Client: The site on this Paenibacillaceae gluconokinase mixes acidic and basic side chains with aromatics and methionines. How does a helical minibinder cover the greasy patches without stranding the charges?

Target: MAITVYVISGPAGAGKSTTSKTIAAKLPRSAHIEGDLVDRMVVGGYEMPWLSDYHTGLIWRNIESLTRNFVRERHDVVIDYVAFPHNARAIAEALRGQDVAVKYVVLVMKEDELLRRDALRAPEYRMGERCLAGLREIRESRPDDRHVLDTTEMTVEEAVEAILEGTNWIVEGSA

Starting binder: MAAELIRLQYKYGLSSEEQRNIAEEIKYLMEEEGMTPEEVREELKDYKKVQEFFDVFMKEIEEKR

The two are predicted to dock like this:
């Protein structure tokens, strides 16, 4: 039975968490790794990830370790965190030789839809135009088009089906 | 500092990406546009989550000097 590791990236507000949870729930033996929970494991000496290459690196090293453990125990793994192409390649490299396919999926959404969803939040939770910064950062990392899924007009279920069924997501050199 | 950041993360479910997005804008407004902290706070006044993060961010910078 082949193991698949899903790296679900995308800007805040594009549905990474919901999509990731739904994927994991459809798989018979799976784990959902939320990068924000991994980030919050550090308490004493906590450094904001945006100010610390060390802390960001530690987050990814811990994600890798957890992923290896789950894969060793024959779980499919859904990694839910902002990942650039080099992060996906590092995961695939870390799993080389373990008969694992790594799917890298970058959820994107048109700016108007991200803003619309933000405006539907309770007023105190709104980000305003700051919700677009993540989309710009991801676009600047230039993921290959075959890894990009525009979910602007998709339901969660439609996005999940595309991710489960598609082979275009597979990181070159994995499987 | 750490306690206040943890409180905000719990209160708002503030993701590390959201924190980064806010921090990058604050740096841009202050370093490239030359805004004072008061000018930035006024710019952010309609966005409570962002404003509260700004206050923690500024406190963190001052403590690391």
């Amino acid at each position: 039975m082949a193991i698949t590791v899903y790296v679900i990236s995308g800007p805040a507000g594009a549905g990474k968490s919901t999509t990731s949870k739904t994927i994991a729930a459809k798989l018979p033996r799976s784990a959902h790794i939320e990068g924000d929970l991994v980030d919050r494991m550090v308490v004493g000496g906590y450094e904001m990830p945006w100010l610390s290459d060390y802390h960001t690196g530690l987050i990814w090293r811990n994600i890798e370790s957890l992923t290896r453990n789950f894969v060793r125990e024959r779980h499919d793994v859904v990694i839910d965190y902002v990942a650039f192409p080099h992060n996906a390649r590092a995961i695939a490299e870390a799993l080389r030789g373990q008969d694992v396919a790594v799917k890298y999926v970058v959820l994107v959404m048109k700016e108007d839809e991200l803003l619309r969803r933000d405006a539907l939040r309770a007023p105190e939770y709104r980000m305003g135009e700051r919700c677009l910064a993540g989309l710009r950062e991801i676009r600047e990392s230039r993921p290959d088009d075959r890894h990009v899924l525009d979910t602007t007009e998709m339901t969660v279920e439609e996005a999940v089906e595309a991710i489960l069924e598609g082979t275009n997501w597979i990181v070159e050199g994995s499987a | 500092m750490a306690a206040e950041l943890i409180r905000l993360q719990y209160k708002y479910g503030l993701s590390s990406e959201e924190q980064r997005n806010i921090a990058e804008e604050i740096k841009y407004l202050m370093e490239e546009e030359g805004m004072t902290p008061e000018e930035v706070r006024e710019e952010l006044k309609d966005y409570k989550k962002v404003q509260e993060f700004f206050d923690v961010f500024m406190k963190e910078i001052e403590e690391k000097r």

Consultant: Take it residue by residue: mutated positions are the binder's, and the partners we name are the target's. All structures and binding outcomes here are computed, not measured.

Client: The backbone of K11 hydrogen-bonds to target Y125. Does K11→H reduce the predicted hold?

Consultant: No, it looks about the same, and the starting design stays. The mutant has no reliable pose, so its contacts offer no explanation.

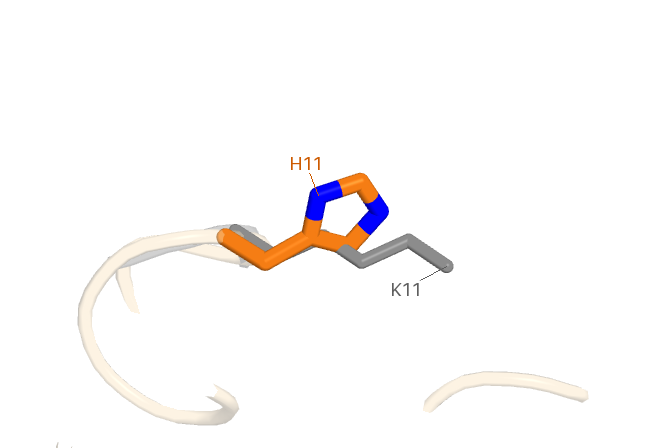
K11→H, with no target residue near enough to draw; close-ups show old side chains in gray, new ones in orange and target residues in blue. These views use one predicted model apiece and draw its polar contacts as dashes; the text follows the consensus of the predictions, so the two can differ.

Client: E18 forms a salt bridge with R121 and touches A12 and M127, while E25 pairs with R130. Is E18→L/E25→Q an upgrade?

Consultant: No, a predicted downgrade, so it is dropped. The pose is uncertain, but removing acids that face target arginines is a plausible cause.

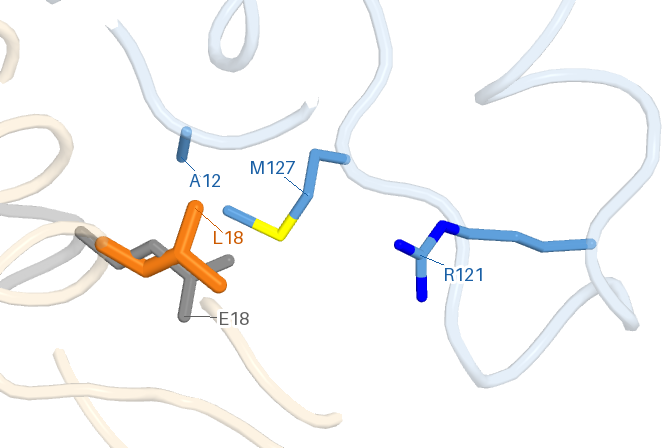
E18→L with target A12, R121 and M127.

Client: A23, in the second helix, rests against target W50. Is binding lower or higher after A23→S?

Consultant: Higher in the model, making this the running best. Serine keeps the packing and hydrogen-bonds to W50, probably because its small hydroxyl can reach the indole without crowding it.

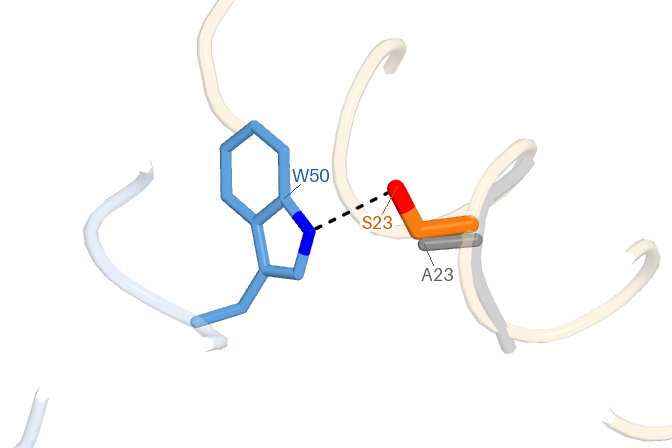
A23→S beside target W50.

Client: F53, in the fourth helix, lies against target M48 and W50. Is F53→L a gain-of-binding variant?

Consultant: No, it is predicted to lose binding, and F53 stays. Leucine makes no lasting contact, apparently lacking the ring's reach and breadth.

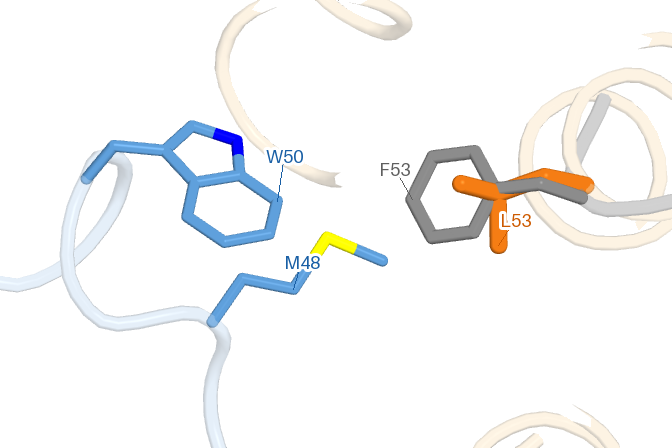
F53→L with target M48 and W50.

Client: Back to E25 and its salt bridge with R130. After E25→Q alone, is binding more or less avid?

Consultant: Less avid, the prediction suggests, so we keep glutamate. Glutamine still touches and hydrogen-bonds to R130, which points to the missing charge as the cost.

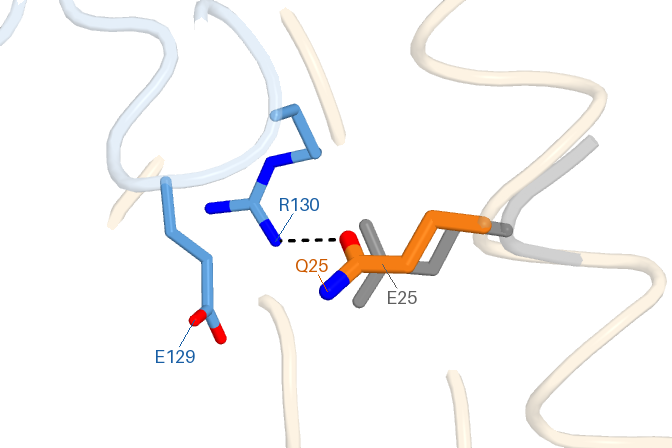
E25→Q with target E129 and R130.

Client: S16 hydrogen-bonds to D36 and D39 and touches Y81. E17 pairs with target K16 and contacts V82, close to D36. Does S16→D/E17→D loosen the hold?

Consultant: Yes, the predicted hold is reduced, and the pair is discarded. No dependable pose emerges. An added acid could repel the target's aspartates, and a shortened one might miss the lysine.

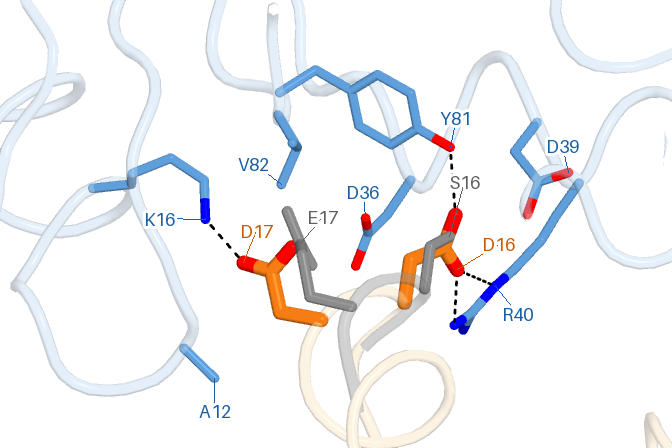
S16→D/E17→D with target residues including K16, D36, D39 and Y81.

Client: N21 touches A133 and hydrogen-bonds to the R130 backbone; E43 and E52 have no stable partners. Is N21→S/E43→D/E52→D an upgrade?

Consultant: Yes, a predicted upgrade, and all three enter the running best. S21 bonds to the G134 backbone, while neither aspartate engages the target. A shorter side chain may fit that helix better, though its contribution isn't isolated.

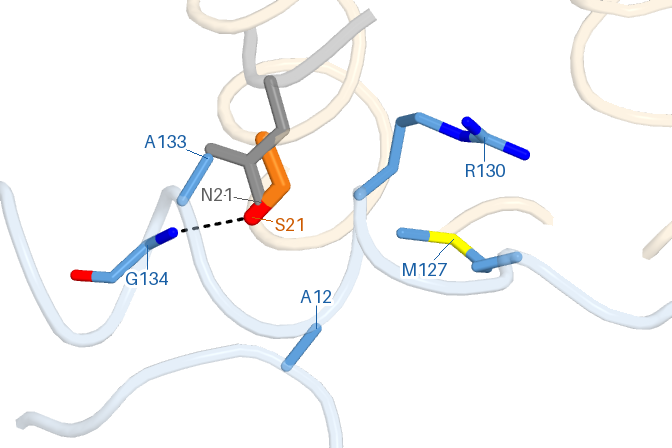
N21→S with target residues including R130, A133 and G134.

Client: A2 grazes V43 and Y46, Q9 lies against R40, and V50 against M127. Is binding lower or higher after A2→Q/Q9→H/V50→L?

Consultant: Lower, as computed, so none is kept. Q2 bonds to the R40 and V42 backbones and L50 adds contact with R130, but H9 leaves R40, and binder S16 loses its backbone bond to D36. Those losses may outweigh the additions.

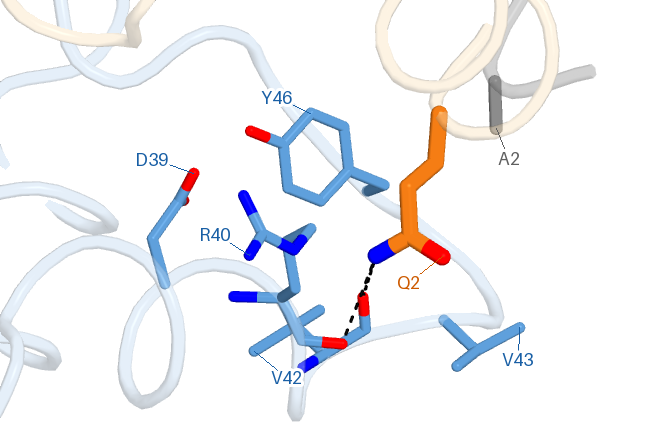
A2→Q with target residues including R40, V42, V43 and Y46.

Client: R7 and Y28 have no steady partners, and K64 pairs with target E47. Is R7→E/Y28→E/K64→R a gain-of-binding variant?

Consultant: No, it loses predicted binding and is set aside. E7 stays unengaged, E28 pairs with R136, and R64 keeps E47 while adding L51. Binder contacts with Y125 and M48 slip elsewhere, but the cause is unclear.

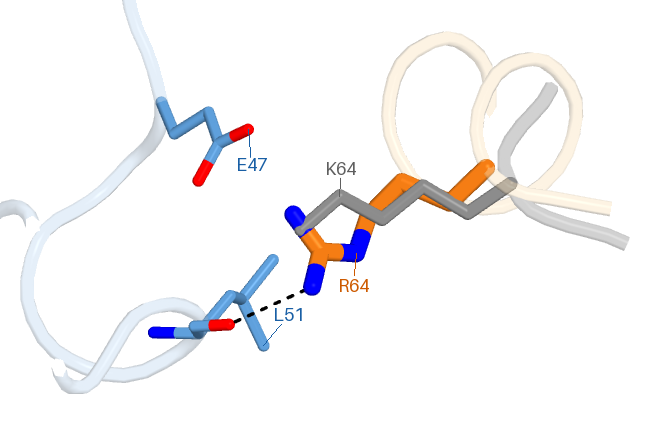
K64→R with target E47 and L51.

Client: E24 sits near the like charge of target E137, and K64 still pairs with E47. After E24→L/K64→R, is binding more or less avid?

Consultant: More avid, by prediction, giving a new running best. L24 nestles against A133 and E137, while R64 has no steady contact here. Trading repulsion for packing is the likely benefit, although leucine isn't tried alone.

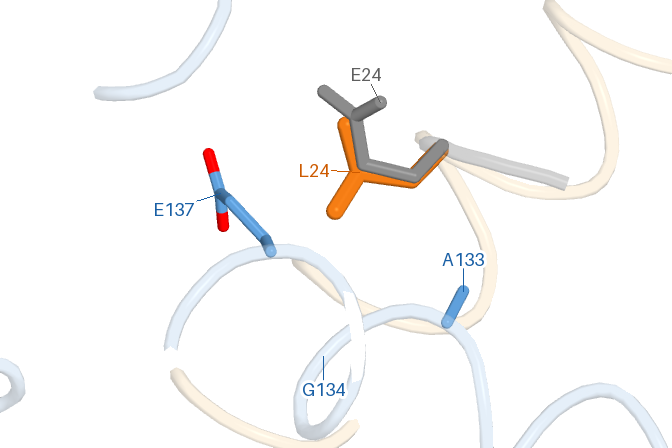
E24→L with target A133, G134 and E137.

Client: L44, in the third helix, contacts R130, and K48 contacts E124. Does L44→M/K48→P weaken the hold?

Consultant: No, the modelled hold becomes firmer, and both join the running best. M44 only brushes R130, P48 still meets E124, and binder D43 gains a salt bridge with R130. Proline may steady the start of the fourth helix, but the mutations can't be separated.

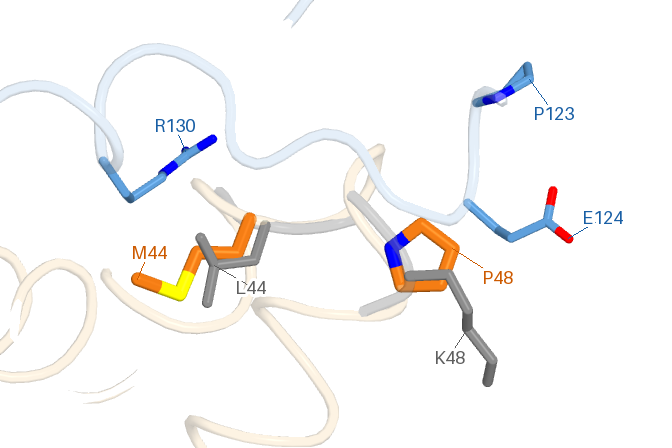
L44→M/K48→P with target P123, E124 and R130.

Client: A2 only skims target V43 and Y46. Is A2→L an upgrade?

Consultant: No, a computed downgrade, so alanine remains. Leucine finds no stable partner, while binder L5 loses Y46 and Q9 loses R40. The extra bulk may displace the first helix.

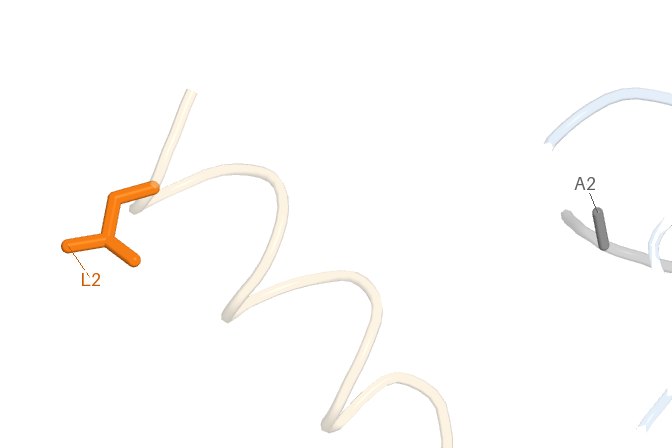
A2→L, with the old binder overlaid on the new pose and no target residue near enough to draw.

Client: Q9 hydrogen-bonds to R40, P48 touches E124, and V50 touches M127 and R130. Is binding lower or higher after Q9→E/P48→A/V50→T?

Consultant: Predicted lower, and the running best stands. E9 forms a salt bridge with R40 and T50 keeps valine's partners, but A48 loses E124. The binder's backbone bonds to R40 and D36 also go, perhaps costing more than the new pairing supplies.

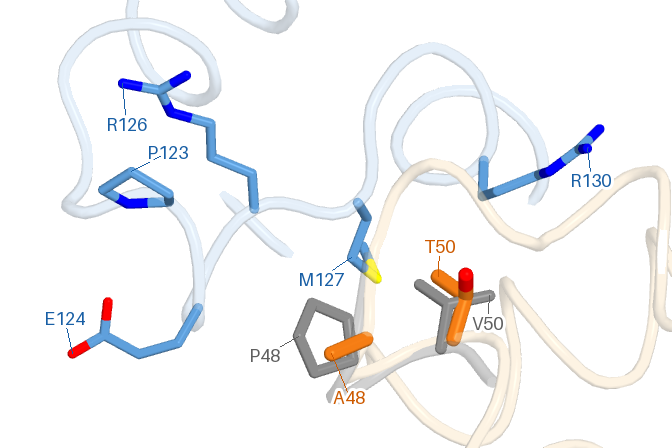
P48→A/V50→T with target residues including E124, M127 and R130.

Client: S23 both touches and hydrogen-bonds to target W50. Is S23→M a gain-of-binding variant?

Consultant: No, the model has it losing binding, so serine stays. Methionine retains the packing without the hydrogen bond. As with alanine, nonpolar contact alone seems to be worth less here.

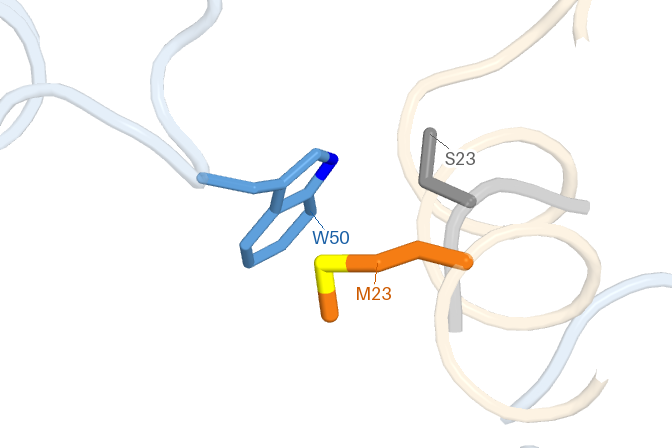
S23→M beside target W50.

Client: In the running best, E25 lies against R130. After E25→D, is binding more or less avid?

Consultant: Apparently neither; predicted binding is about unchanged, and we retain E25. Aspartate touches R130 and forms a salt bridge with it. Taken with the glutamine result, this suggests charge matters more than length.

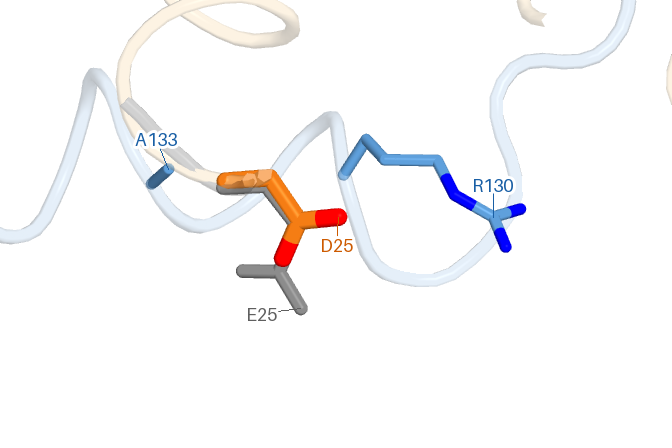
E25→D with target R130 and A133.

Client: Q9 bonds to R40, Q19 rests on target W50, and E25 on R130. Does Q9→E/Q19→E/E25→D reduce the hold?

Consultant: Yes, the computed hold is weaker, so the set is dropped. E19 pairs with R40 and keeps W50, D25 still touches R130, and E9 has no steady partner. Since E25→D alone is neutral, suspicion falls on the new acids, which may compete for R40.

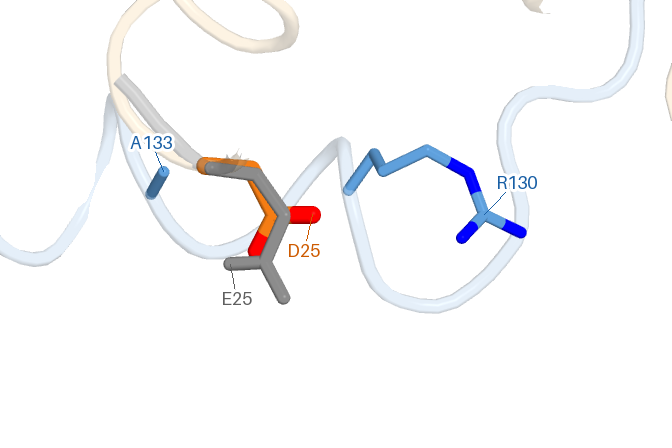
E25→D in the triple mutant, with target R130 and A133.

Client: S23 bonds to W50. K49 touches Y125 and bonds to its backbone, near the like charge of R121. Is S23→F/K49→W an upgrade?

Consultant: No, a large predicted downgrade, and neither is kept. F23 meets W50 and L51 without the hydrogen bond, while W49 spreads from E124 to M127, adding backbone bonds. Binder L24 loses A133, so the bulky rings may shift the fit, though either could be responsible.

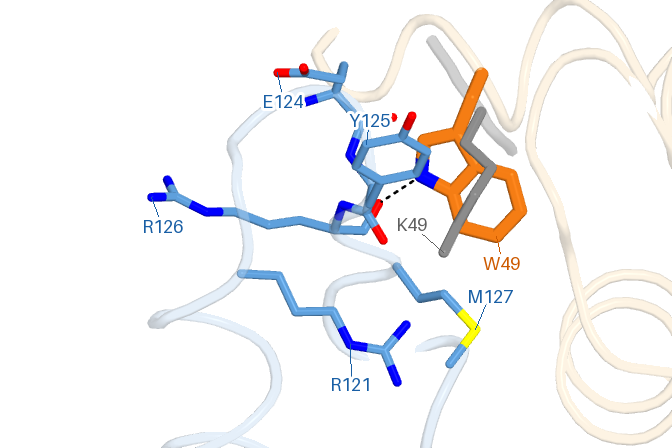
K49→W with target R121 and E124 through M127.

Client: Again, Q9 bonds to R40 and E25 touches R130. Is binding lower or higher after Q9→I/E25→D?

Consultant: Neither; it is essentially the same in the model, and the running best stays. I9 packs against R40, and D25 pairs with R130. Position 9 seems able to manage with packing alone.

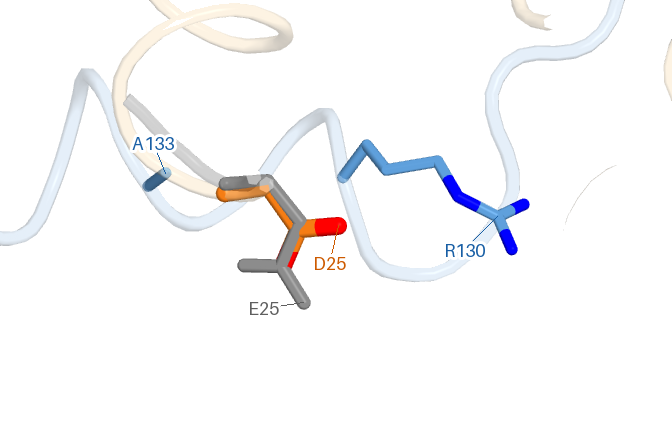
E25→D in the double mutant, with target R130 and A133.

Client: Y12 touches Y125, S16 hydrogen-bonds to D36 and D39, and K49 contacts Y125 near R121. Is Y12→W/S16→V/K49→M a gain-of-binding variant?

Consultant: Yes, it gains predicted binding and becomes the running best. W12 covers E124 and Y125. V16 keeps the backbone bond to D36 and packs against D36, D39 and W50. M49 keeps Y125 and bonds backbone to backbone with E124, with no charge to oppose R121. Better packing and less repulsion probably help, but no single mutation can take the credit.

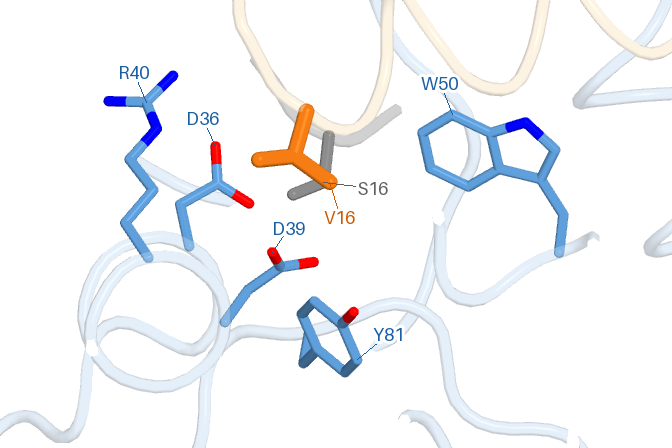
S16→V with target D36, D39, R40, W50 and Y81.

Client: Which design is best overall?

Consultant: That last mutant, which carries Y12→W/S16→V/N21→S/A23→S/E24→L/E43→D/L44→M/K48→P/K49→M/E52→D/K64→R. It is predicted to bind far better than the start, with a confidently modelled interface.

Final binder: MAAELIRLQYKWGLSVEEQRSISLEIKYLMEEEGMTPEEVREDMKDYPMVQDFFDVFMKEIEERR

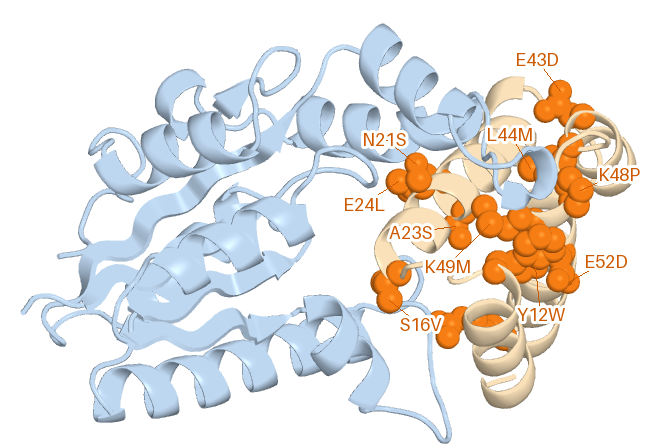
The final complex, with the target pale blue, the binder pale orange and side chains that differ from the start as orange spheres.

Client: So what does this target want from a binder?

Consultant: The predictions favor a second helix that carries much of the interface, with a small hydroxyl at 23 for target W50 and an acid at 25 near R130 and R136. Its E17, E18 and R20 pair with target K16, R121 and E137. The fourth helix does better with phenylalanine than leucine at 53, against M48, while binder Y47 covers R126 through R130.

With support only from combined mutations, they also favor uncharged packing at 16, 24 and 49, serine at 21, tryptophan at 12, proline at 48, and aspartate at 43 for R130.

They disfavor leucine at 2, large nonpolar side chains at 23 and neutralizing 25. Added acids at 9, 16 and 19 appear only in combinations predicted to bind less well, so an available salt bridge is not reason enough to add a charge.